Scientist: The target is 50S ribosomal protein L25 from Alphaproteobacteria: MSEITFNANLREKAGKGAARACRREGRIPAVIYGGKKNAVNISLHPVELEKALDLRDFYKSVITISLNGKSEKVVCKDVQFDPVSDMPIHVDFMRN

The starting minibinder has 89 residues: SEEELKREISRALKTIRKMPKKELGSDRFEVKSDEEFVELLREFFKEMGKLKGVNREELSEKEKKEYKIYKRVKRFLRKDFNDVAKEIE

Modelled complex:
Amino acid sequence: MSEITFNANLREKAGKGAARACRREGRIPAVIYGGKKNAVNISLHPVELEKALDLRDFYKSVITISLNGKSEKVVCKDVQFDPVSDMPIHVDFMRN
Amino acid sequence: SEEELKREISRALKTIRKMPKKELGSDRFEVKSDEEFVELLREFFKEMGKLKGVNREELSEKEKKEYKIYKRVKRFLRKDFNDVAKEIE
């Protein structure tokens, strides 16, 4: 399995307006859920995500999310792509 | 098992066959047996894989369109049918 690390930033707001603002800033909104903890809204850097998506085993890989100086192990459950631009627009992570 | 893989292949191909054909712009995805379709996809993936890293300015409009289709099919297989992706890639 490949080692994948994303450098993430916390997003305190959720919803469609906050996600759109995140994308306008050149980031990709994502969420971390599961593990008997509250969901956490984050943003990702597009270049890092696009490189990771080139890996065949991306959806089977355990991913390290670096957030606020702490690391969390997750698995990617879904990536939503814009049907016109083909760019990723949202990512779902589940705690591993 | 080999039988589980065959069933996964059949299910994956059923979904791929439903993708809008007018967006494909190619006869290479005409309806065929599962075995023929897998081989066609292997050839398609091999051909499109050679375009990775090529400047978009050097690609024809047909190649750009086919590469987008390739990326969509690849993503679908890797997410929902990873064992099938291994057979095609």
């Amino acid at each position: 399995m490949s080692e994948i690390t994303f450098n993430a930033n916390l997003r305190e707001k959720a919803g469609k307006g906050a996600a759109r603002a995140c994308r306008r800033e050149g980031r990709i909104p994502a969420v971390i859920y599961g593990g008997k903890k509250n969901a956490v809204n984050i943003s990702l850097h597009p270049v890092e995500l696009e490189k990771a998506l080139d890996l065949r085993d991306f959806y089977k890989s355990v991913i390290t999310i670096s957030l606020n100086g702490k690391s969390e192990k997750v698995v990617c459950k879904d990536v939503q792509f814009d049907p016109v631009s083909d760019m990723p627009i949202h990512v779902d992570f589940m705690r591993n | 098992s080999e039988e589980e893989l065959k069933r996964e292949i059949s299910r994956a191909l059923k979904t791929i066959r439903k993708m809008p054909k007018k967006e494909l712009g190619s006869d290479r995805f005409e309806v065929k047996s599962d075995e023929e379709f897998v081989e066609l996809l292997r050839e398609f993936f091999k051909e499109m894989g050679k375009l990775k890293g090529v400047n978009r300015e050097e690609l024809s409009e047909k190649e750009k369109k086919e590469y987008k289709i390739y990326k969509r099919v690849k993503r679908f297989l890797r997410k929902d049918f990873n064992d099938v992706a291994k057979e095609i890639e």

Where do they meet?

Colleague: The structures, like every gain, loss or lack of change, are computed rather than measured. On binder helix 3, Lys68, Arg72 and Arg75 gather around target Asp86, while Lys79 pairs with target Asp78. Binder Arg78, Asn82, Lys86 and Glu89 surround Arg56 in a target loop.

Scientist: What do Lys71Glu, Arg72His and Asn82Gln do in the first round?

Colleague: Predicted binding is greatly reduced, with no reliable placement of the binder. Arg72 had a salt bridge to target Asp86, and Asn82 a hydrogen bond to the backbone of target Arg56. Losing positive charge near an aspartate may contribute. The start remains the working design.

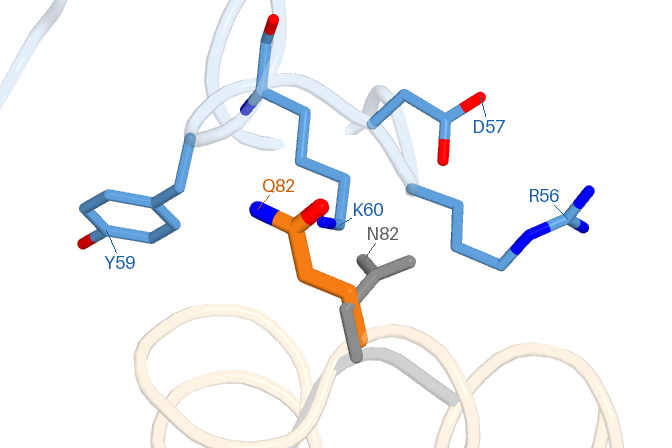
Asn82Gln overlaid on the earlier pose near target Arg56 and Lys60, with the old side chain gray, the new orange and target residues blue. Here and below, any dashes link polar atoms that lie close in one sampled model; the text follows the consensus of the predictions, so the two can differ.

Scientist: What about Lys68Leu, Lys74Arg and Arg78Ala?

Colleague: Together they are expected to enhance affinity, and they enter the working design. Lys74 had no stable partner, whereas Arg74 binds both the carboxylate and backbone of target Asp54. Leu68 and Ala78 give up backbone hydrogen bonds but still rest against target Asp86 and Arg56, respectively. The new bonds may outweigh those lost, though no mutation is isolated.

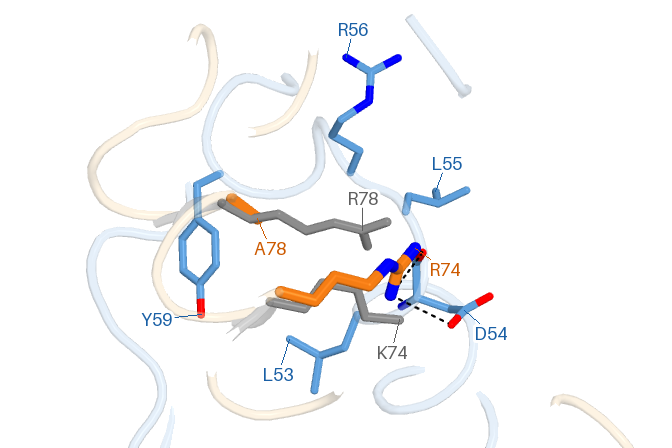
Arg78Ala and Lys74Arg beside target Asp54, Leu55 and Arg56.

Scientist: And Arg72Asn, Arg75Leu and Lys79Glu?

Colleague: A large predicted loss, leaving no convincing complex. Both arginines paired with target Asp86, and the lysine with target Asp78. Neutral or negative replacements probably suit this acidic surface poorly.

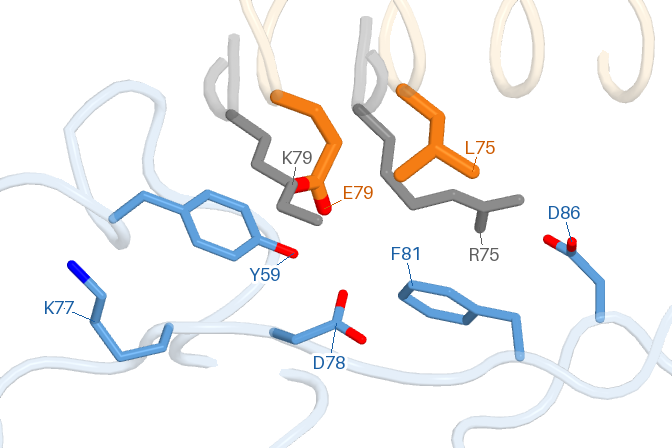
Lys79Glu and Arg75Leu overlaid on the earlier pose near target Asp78, Phe81 and Asp86.

Scientist: What does Lys79Trp do alone?

Colleague: It is predicted to be very damaging, and the binder's position becomes uncertain. Lysine lay against target Tyr59 while its charged tip reached target Asp78. Tryptophan cannot form that salt bridge and may be too bulky.

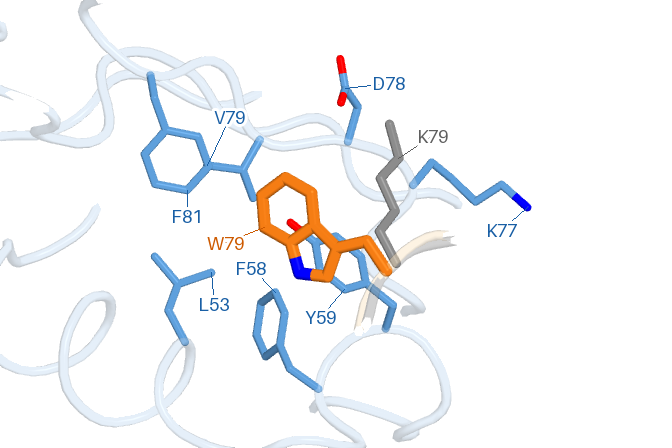
Lys79Trp overlaid on the earlier pose near target Tyr59 and Asp78.

Scientist: How do Val54Lys, Leu68Lys and Asn82Pro fare?

Colleague: Predicted binding is reduced. Proline still touches target Lys60 but loses asparagine's hydrogen bonds to target Arg56 and Asp57, a possible cause. Lys68 regains its bond to the backbone of target Val84, while binder Arg75 trades its salt bridge with target Asp86 for a backbone hydrogen bond. Binder position 54 makes no lasting contact either way.

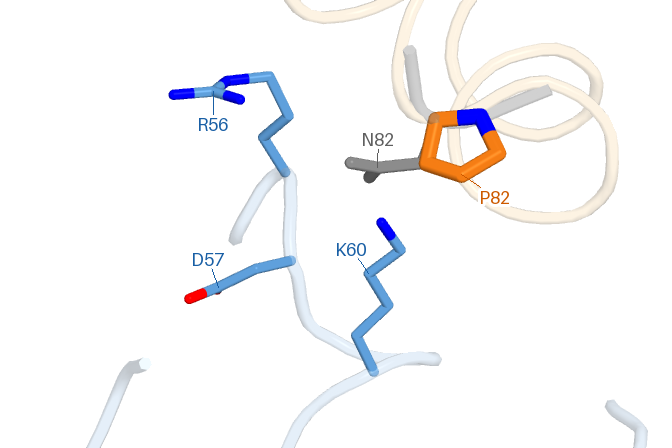
Asn82Pro beside target Arg56, Asp57 and Lys60.

Scientist: What happens with Lys74's replacement mutated again, Arg74Asn, alongside Arg75Asn and Asn82Tyr?

Colleague: They are expected to reduce affinity sharply, and no dependable arrangement emerges. The arginines held target Asp54 and Asp86, and asparagine lacks their charge and reach. That could mask whatever the tyrosine does.

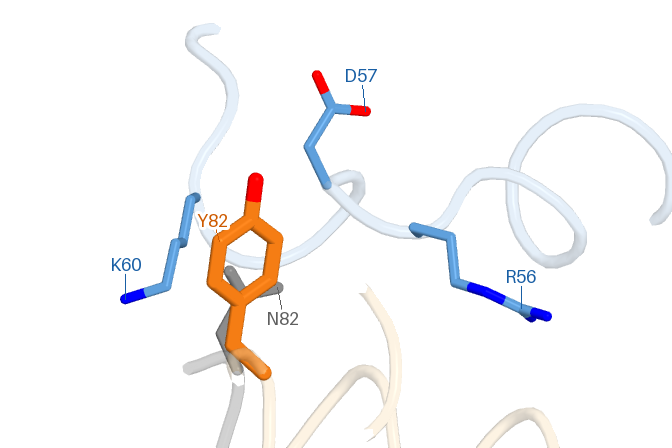
Asn82Tyr near target Arg56, Asp57 and Lys60.

Scientist: And Leu68Ala by itself?

Colleague: A predicted loss. Leucine rested against target Asp86, which alanine hardly reaches, suggesting that the extra packing helps. Elsewhere, binder Lys71 replaces Lys52 in pairing with target Asp54.

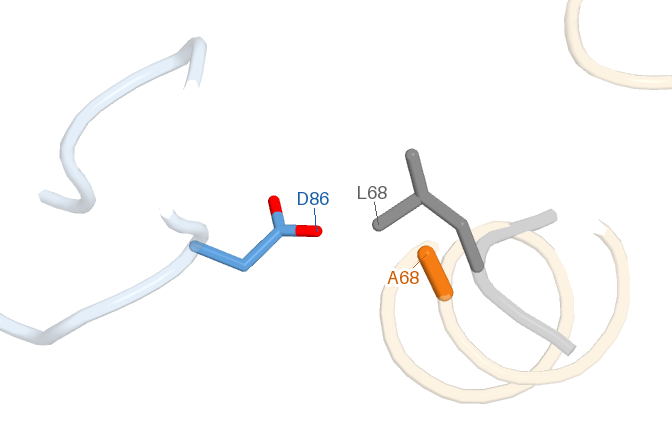
Leu68Ala beside target Asp86.

Scientist: What comes of the round with Arg75Lys, Ala78Val and Glu89Arg?

Colleague: Predicted binding is much reduced, and the new contacts cannot be trusted. Glu89 paired with target Arg56, which an arginine would probably repel, and valine might crowd the same residue. Lysine keeps Arg75's charge but may not reproduce its fit against target Phe81 and Asp86.

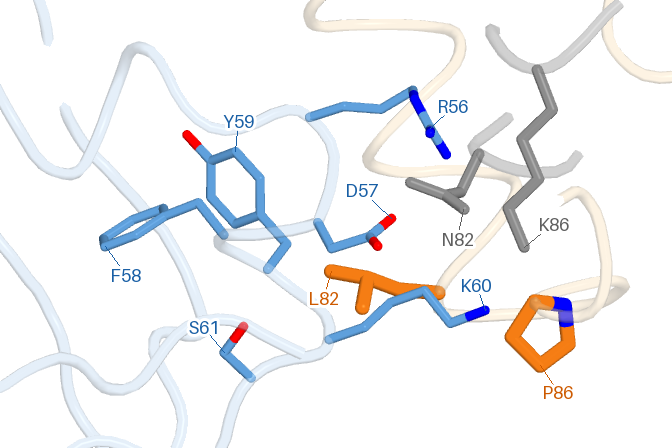
Asn82Leu and Lys86Pro overlaid on the earlier pose near target Arg56 and Lys60.

Scientist: That round follows one with Arg72Leu, Asn82Leu and Lys86Pro. How do those fare against the same working design?

Colleague: They are predicted to be highly damaging, with no credible docking. Leucines cannot replace Arg72's salt bridge to target Asp86 or Asn82's polar bonds to the target loop. Proline may also distort helix 4, where Lys86 lay against target Arg56. Neither round is carried forward.

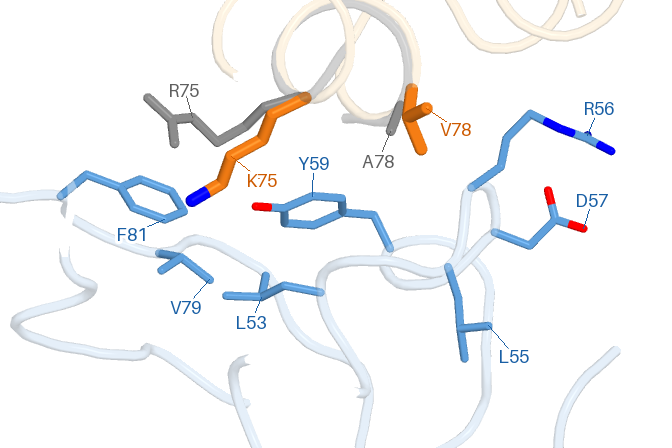
Arg75Lys and Ala78Val overlaid on the earlier pose near target Arg56, Tyr59 and Phe81.

Scientist: What about Ala85Leu?

Colleague: It is predicted to be advantageous and joins the working design. Both side chains touch target Arg56, but leucine plausibly covers more of its hydrocarbon stem. The gain comes despite binder Glu89 losing its salt bridge to that arginine.

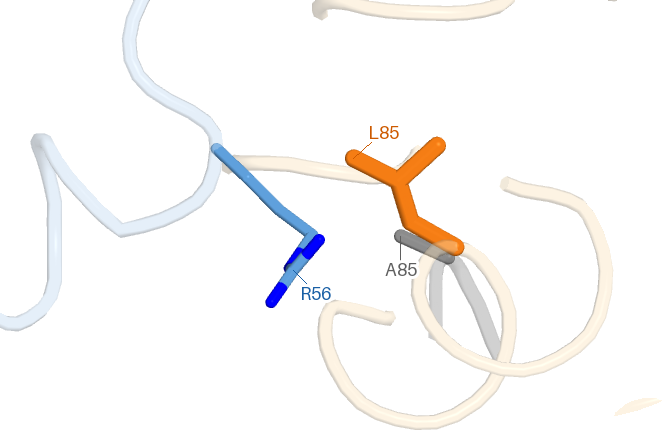
Ala85Leu beside target Arg56.

Scientist: And Lys52Glu, Leu68Val and Arg74Lys?

Colleague: A large predicted loss. Lys52 and Arg74 both paired with target Asp54; now Glu52 brings a like charge close and Lys74 only grazes it. Valine scarcely reaches target Asp86. New salt bridges from binder Lys71 to target Asp54 and binder Glu89 to target Arg56 apparently cannot compensate.

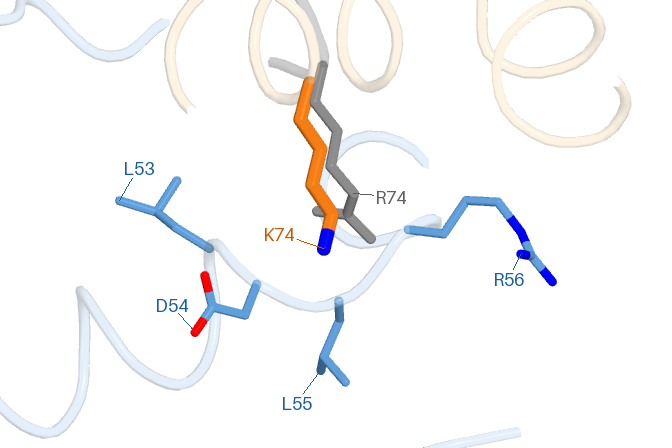
Arg74Lys near target Asp54 and Leu55.

Scientist: How about Leu5Arg, Phe37Leu and Asn82Tyr?

Colleague: Predicted binding is improved, and all three are kept. Tyrosine exchanges asparagine's hydrogen bonds for packing across target Arg56, Asp57 and Lys60. Binder Glu89 recovers its salt bridge, and binder Lys52 settles against target Asp54. Positions 5 and 37 have no persistent target contact, so the ring is the likeliest contributor, though it is not tested alone.

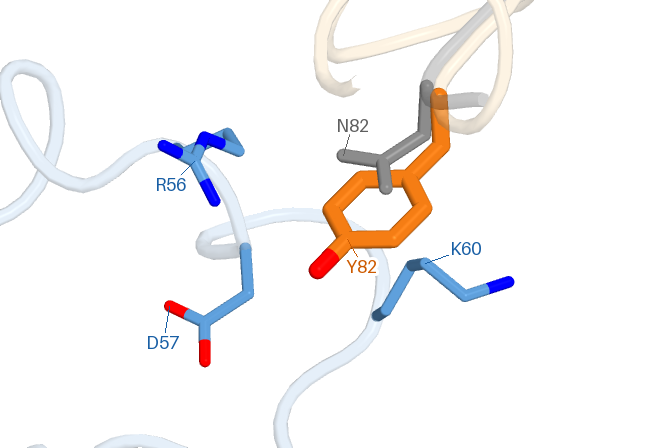
Asn82Tyr beside target Arg56, Asp57 and Lys60.

Scientist: What does Phe81Tyr do in the binder's loop?

Colleague: It is predicted to be tolerated, with binding essentially unchanged. Neither ring engages the target consistently, so the hydroxyl presumably adds little. The working design keeps phenylalanine.

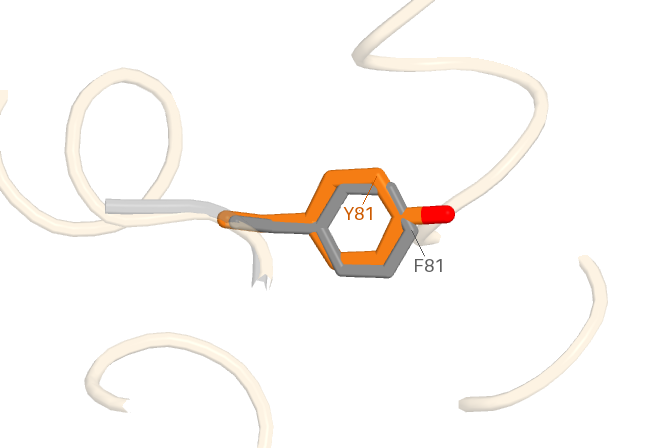
Phe81Tyr in the binder, with no target residue close enough to draw.

Scientist: And Leu68Phe, Arg74Ala and Tyr82Glu?

Colleague: Affinity is expected to fall steeply, with no well-defined complex. Alanine cannot keep Arg74's bonds to target Asp54, and glutamate replaces a packing ring with negative charge near target Asp57. How phenylalanine sits against target Asp86 is unresolved.

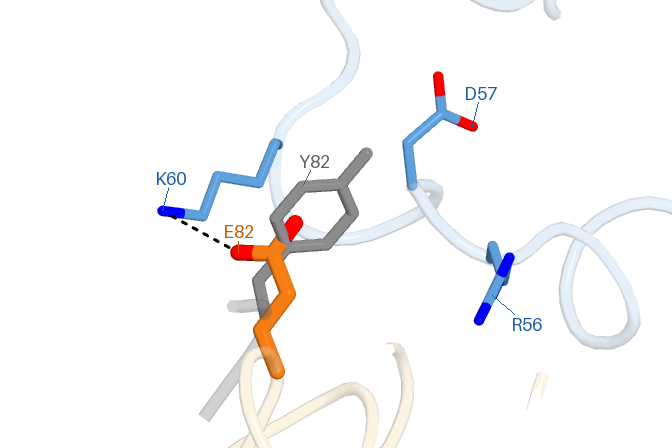
Tyr82Glu near target Arg56, Asp57 and Lys60.

Scientist: What follows from Ala78Gly, Lys79Trp and Leu85Phe?

Colleague: Predicted binding is greatly reduced, and the binder cannot be placed reliably. Lys79Trp, which removes the partner of target Asp78, was very damaging alone and may suffice. The effects of glycine and phenylalanine near target Arg56 cannot be separated from it.

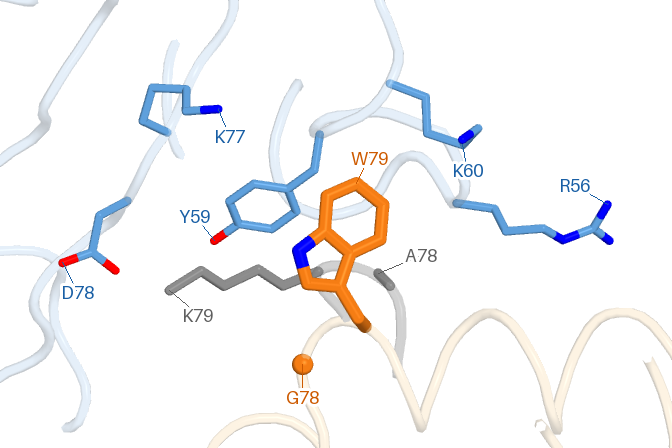
Lys79Trp and Ala78Gly overlaid on the earlier pose near target Arg56, Tyr59 and Asp78.

Scientist: And Lys52Asp, Arg72His and Lys79Arg?

Colleague: The combination is predicted to be damaging. Target Asp54 loses its salt bridges to binder positions 52 and 74, a plausible cause, although binder Lys71 switches to it from target Asp86. His72 hydrogen-bonds to target Asp86 but lacks arginine's salt bridge and its bond to the backbone of target Pro83. Arg79 preserves lysine's contacts.

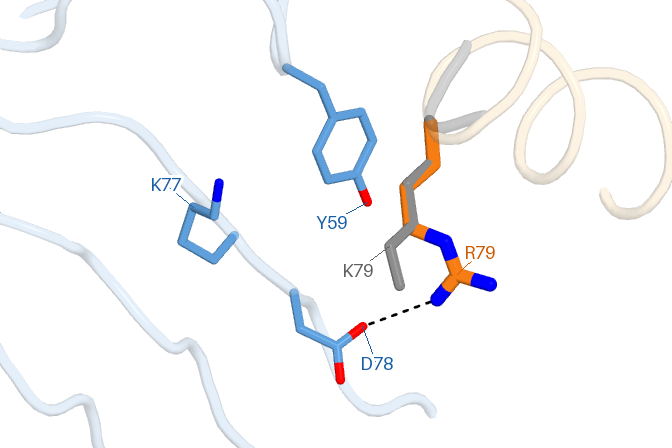
Lys79Arg beside target Tyr59, Lys77 and Asp78.

Scientist: Which design is best overall?

Colleague: The one carrying Leu5Arg, Phe37Leu, Lys68Leu, Lys74Arg, Arg78Ala, Asn82Tyr and Ala85Leu. Its predicted binding is far better than the start's, and its interface is modelled with confidence.

Its sequence is: SEEERKREISRALKTIRKMPKKELGSDRFEVKSDEELVELLREFFKEMGKLKGVNREELSEKEKKEYLIYKRVRRFLAKDFYDVLKEIE

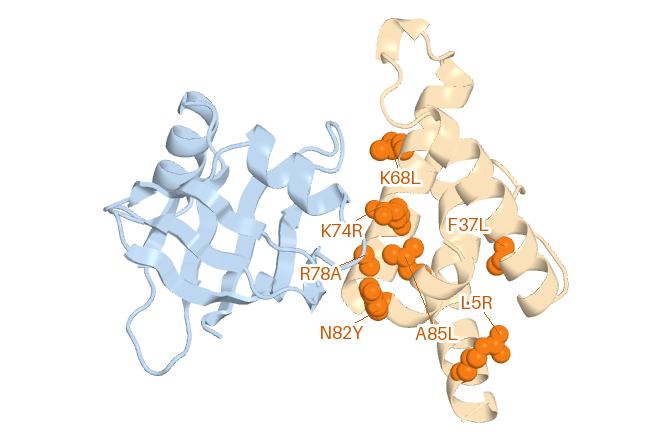
The final complex, with the target pale blue, the binder pale orange and side chains that differ from the start as orange spheres.

Scientist: So what does this target want from a binder?

Colleague: The predictions favor positive side chains facing its aspartates: binder Lys52 and Arg74 at target Asp54, binder Lys71, Arg72 and Arg75 at target Asp86, and binder Lys79 at target Asp78 and Tyr59. They also favor packing from leucine at binder position 68 and, around target Arg56, from binder Leu85 and probably Tyr82, with Glu89 supplying the opposite charge.

The clearest things to avoid are tryptophan at 79 and alanine at 68. Removing or reversing the paired charges, or putting proline in helix 4, also looks unfavorable, though that evidence comes mostly from combined mutations.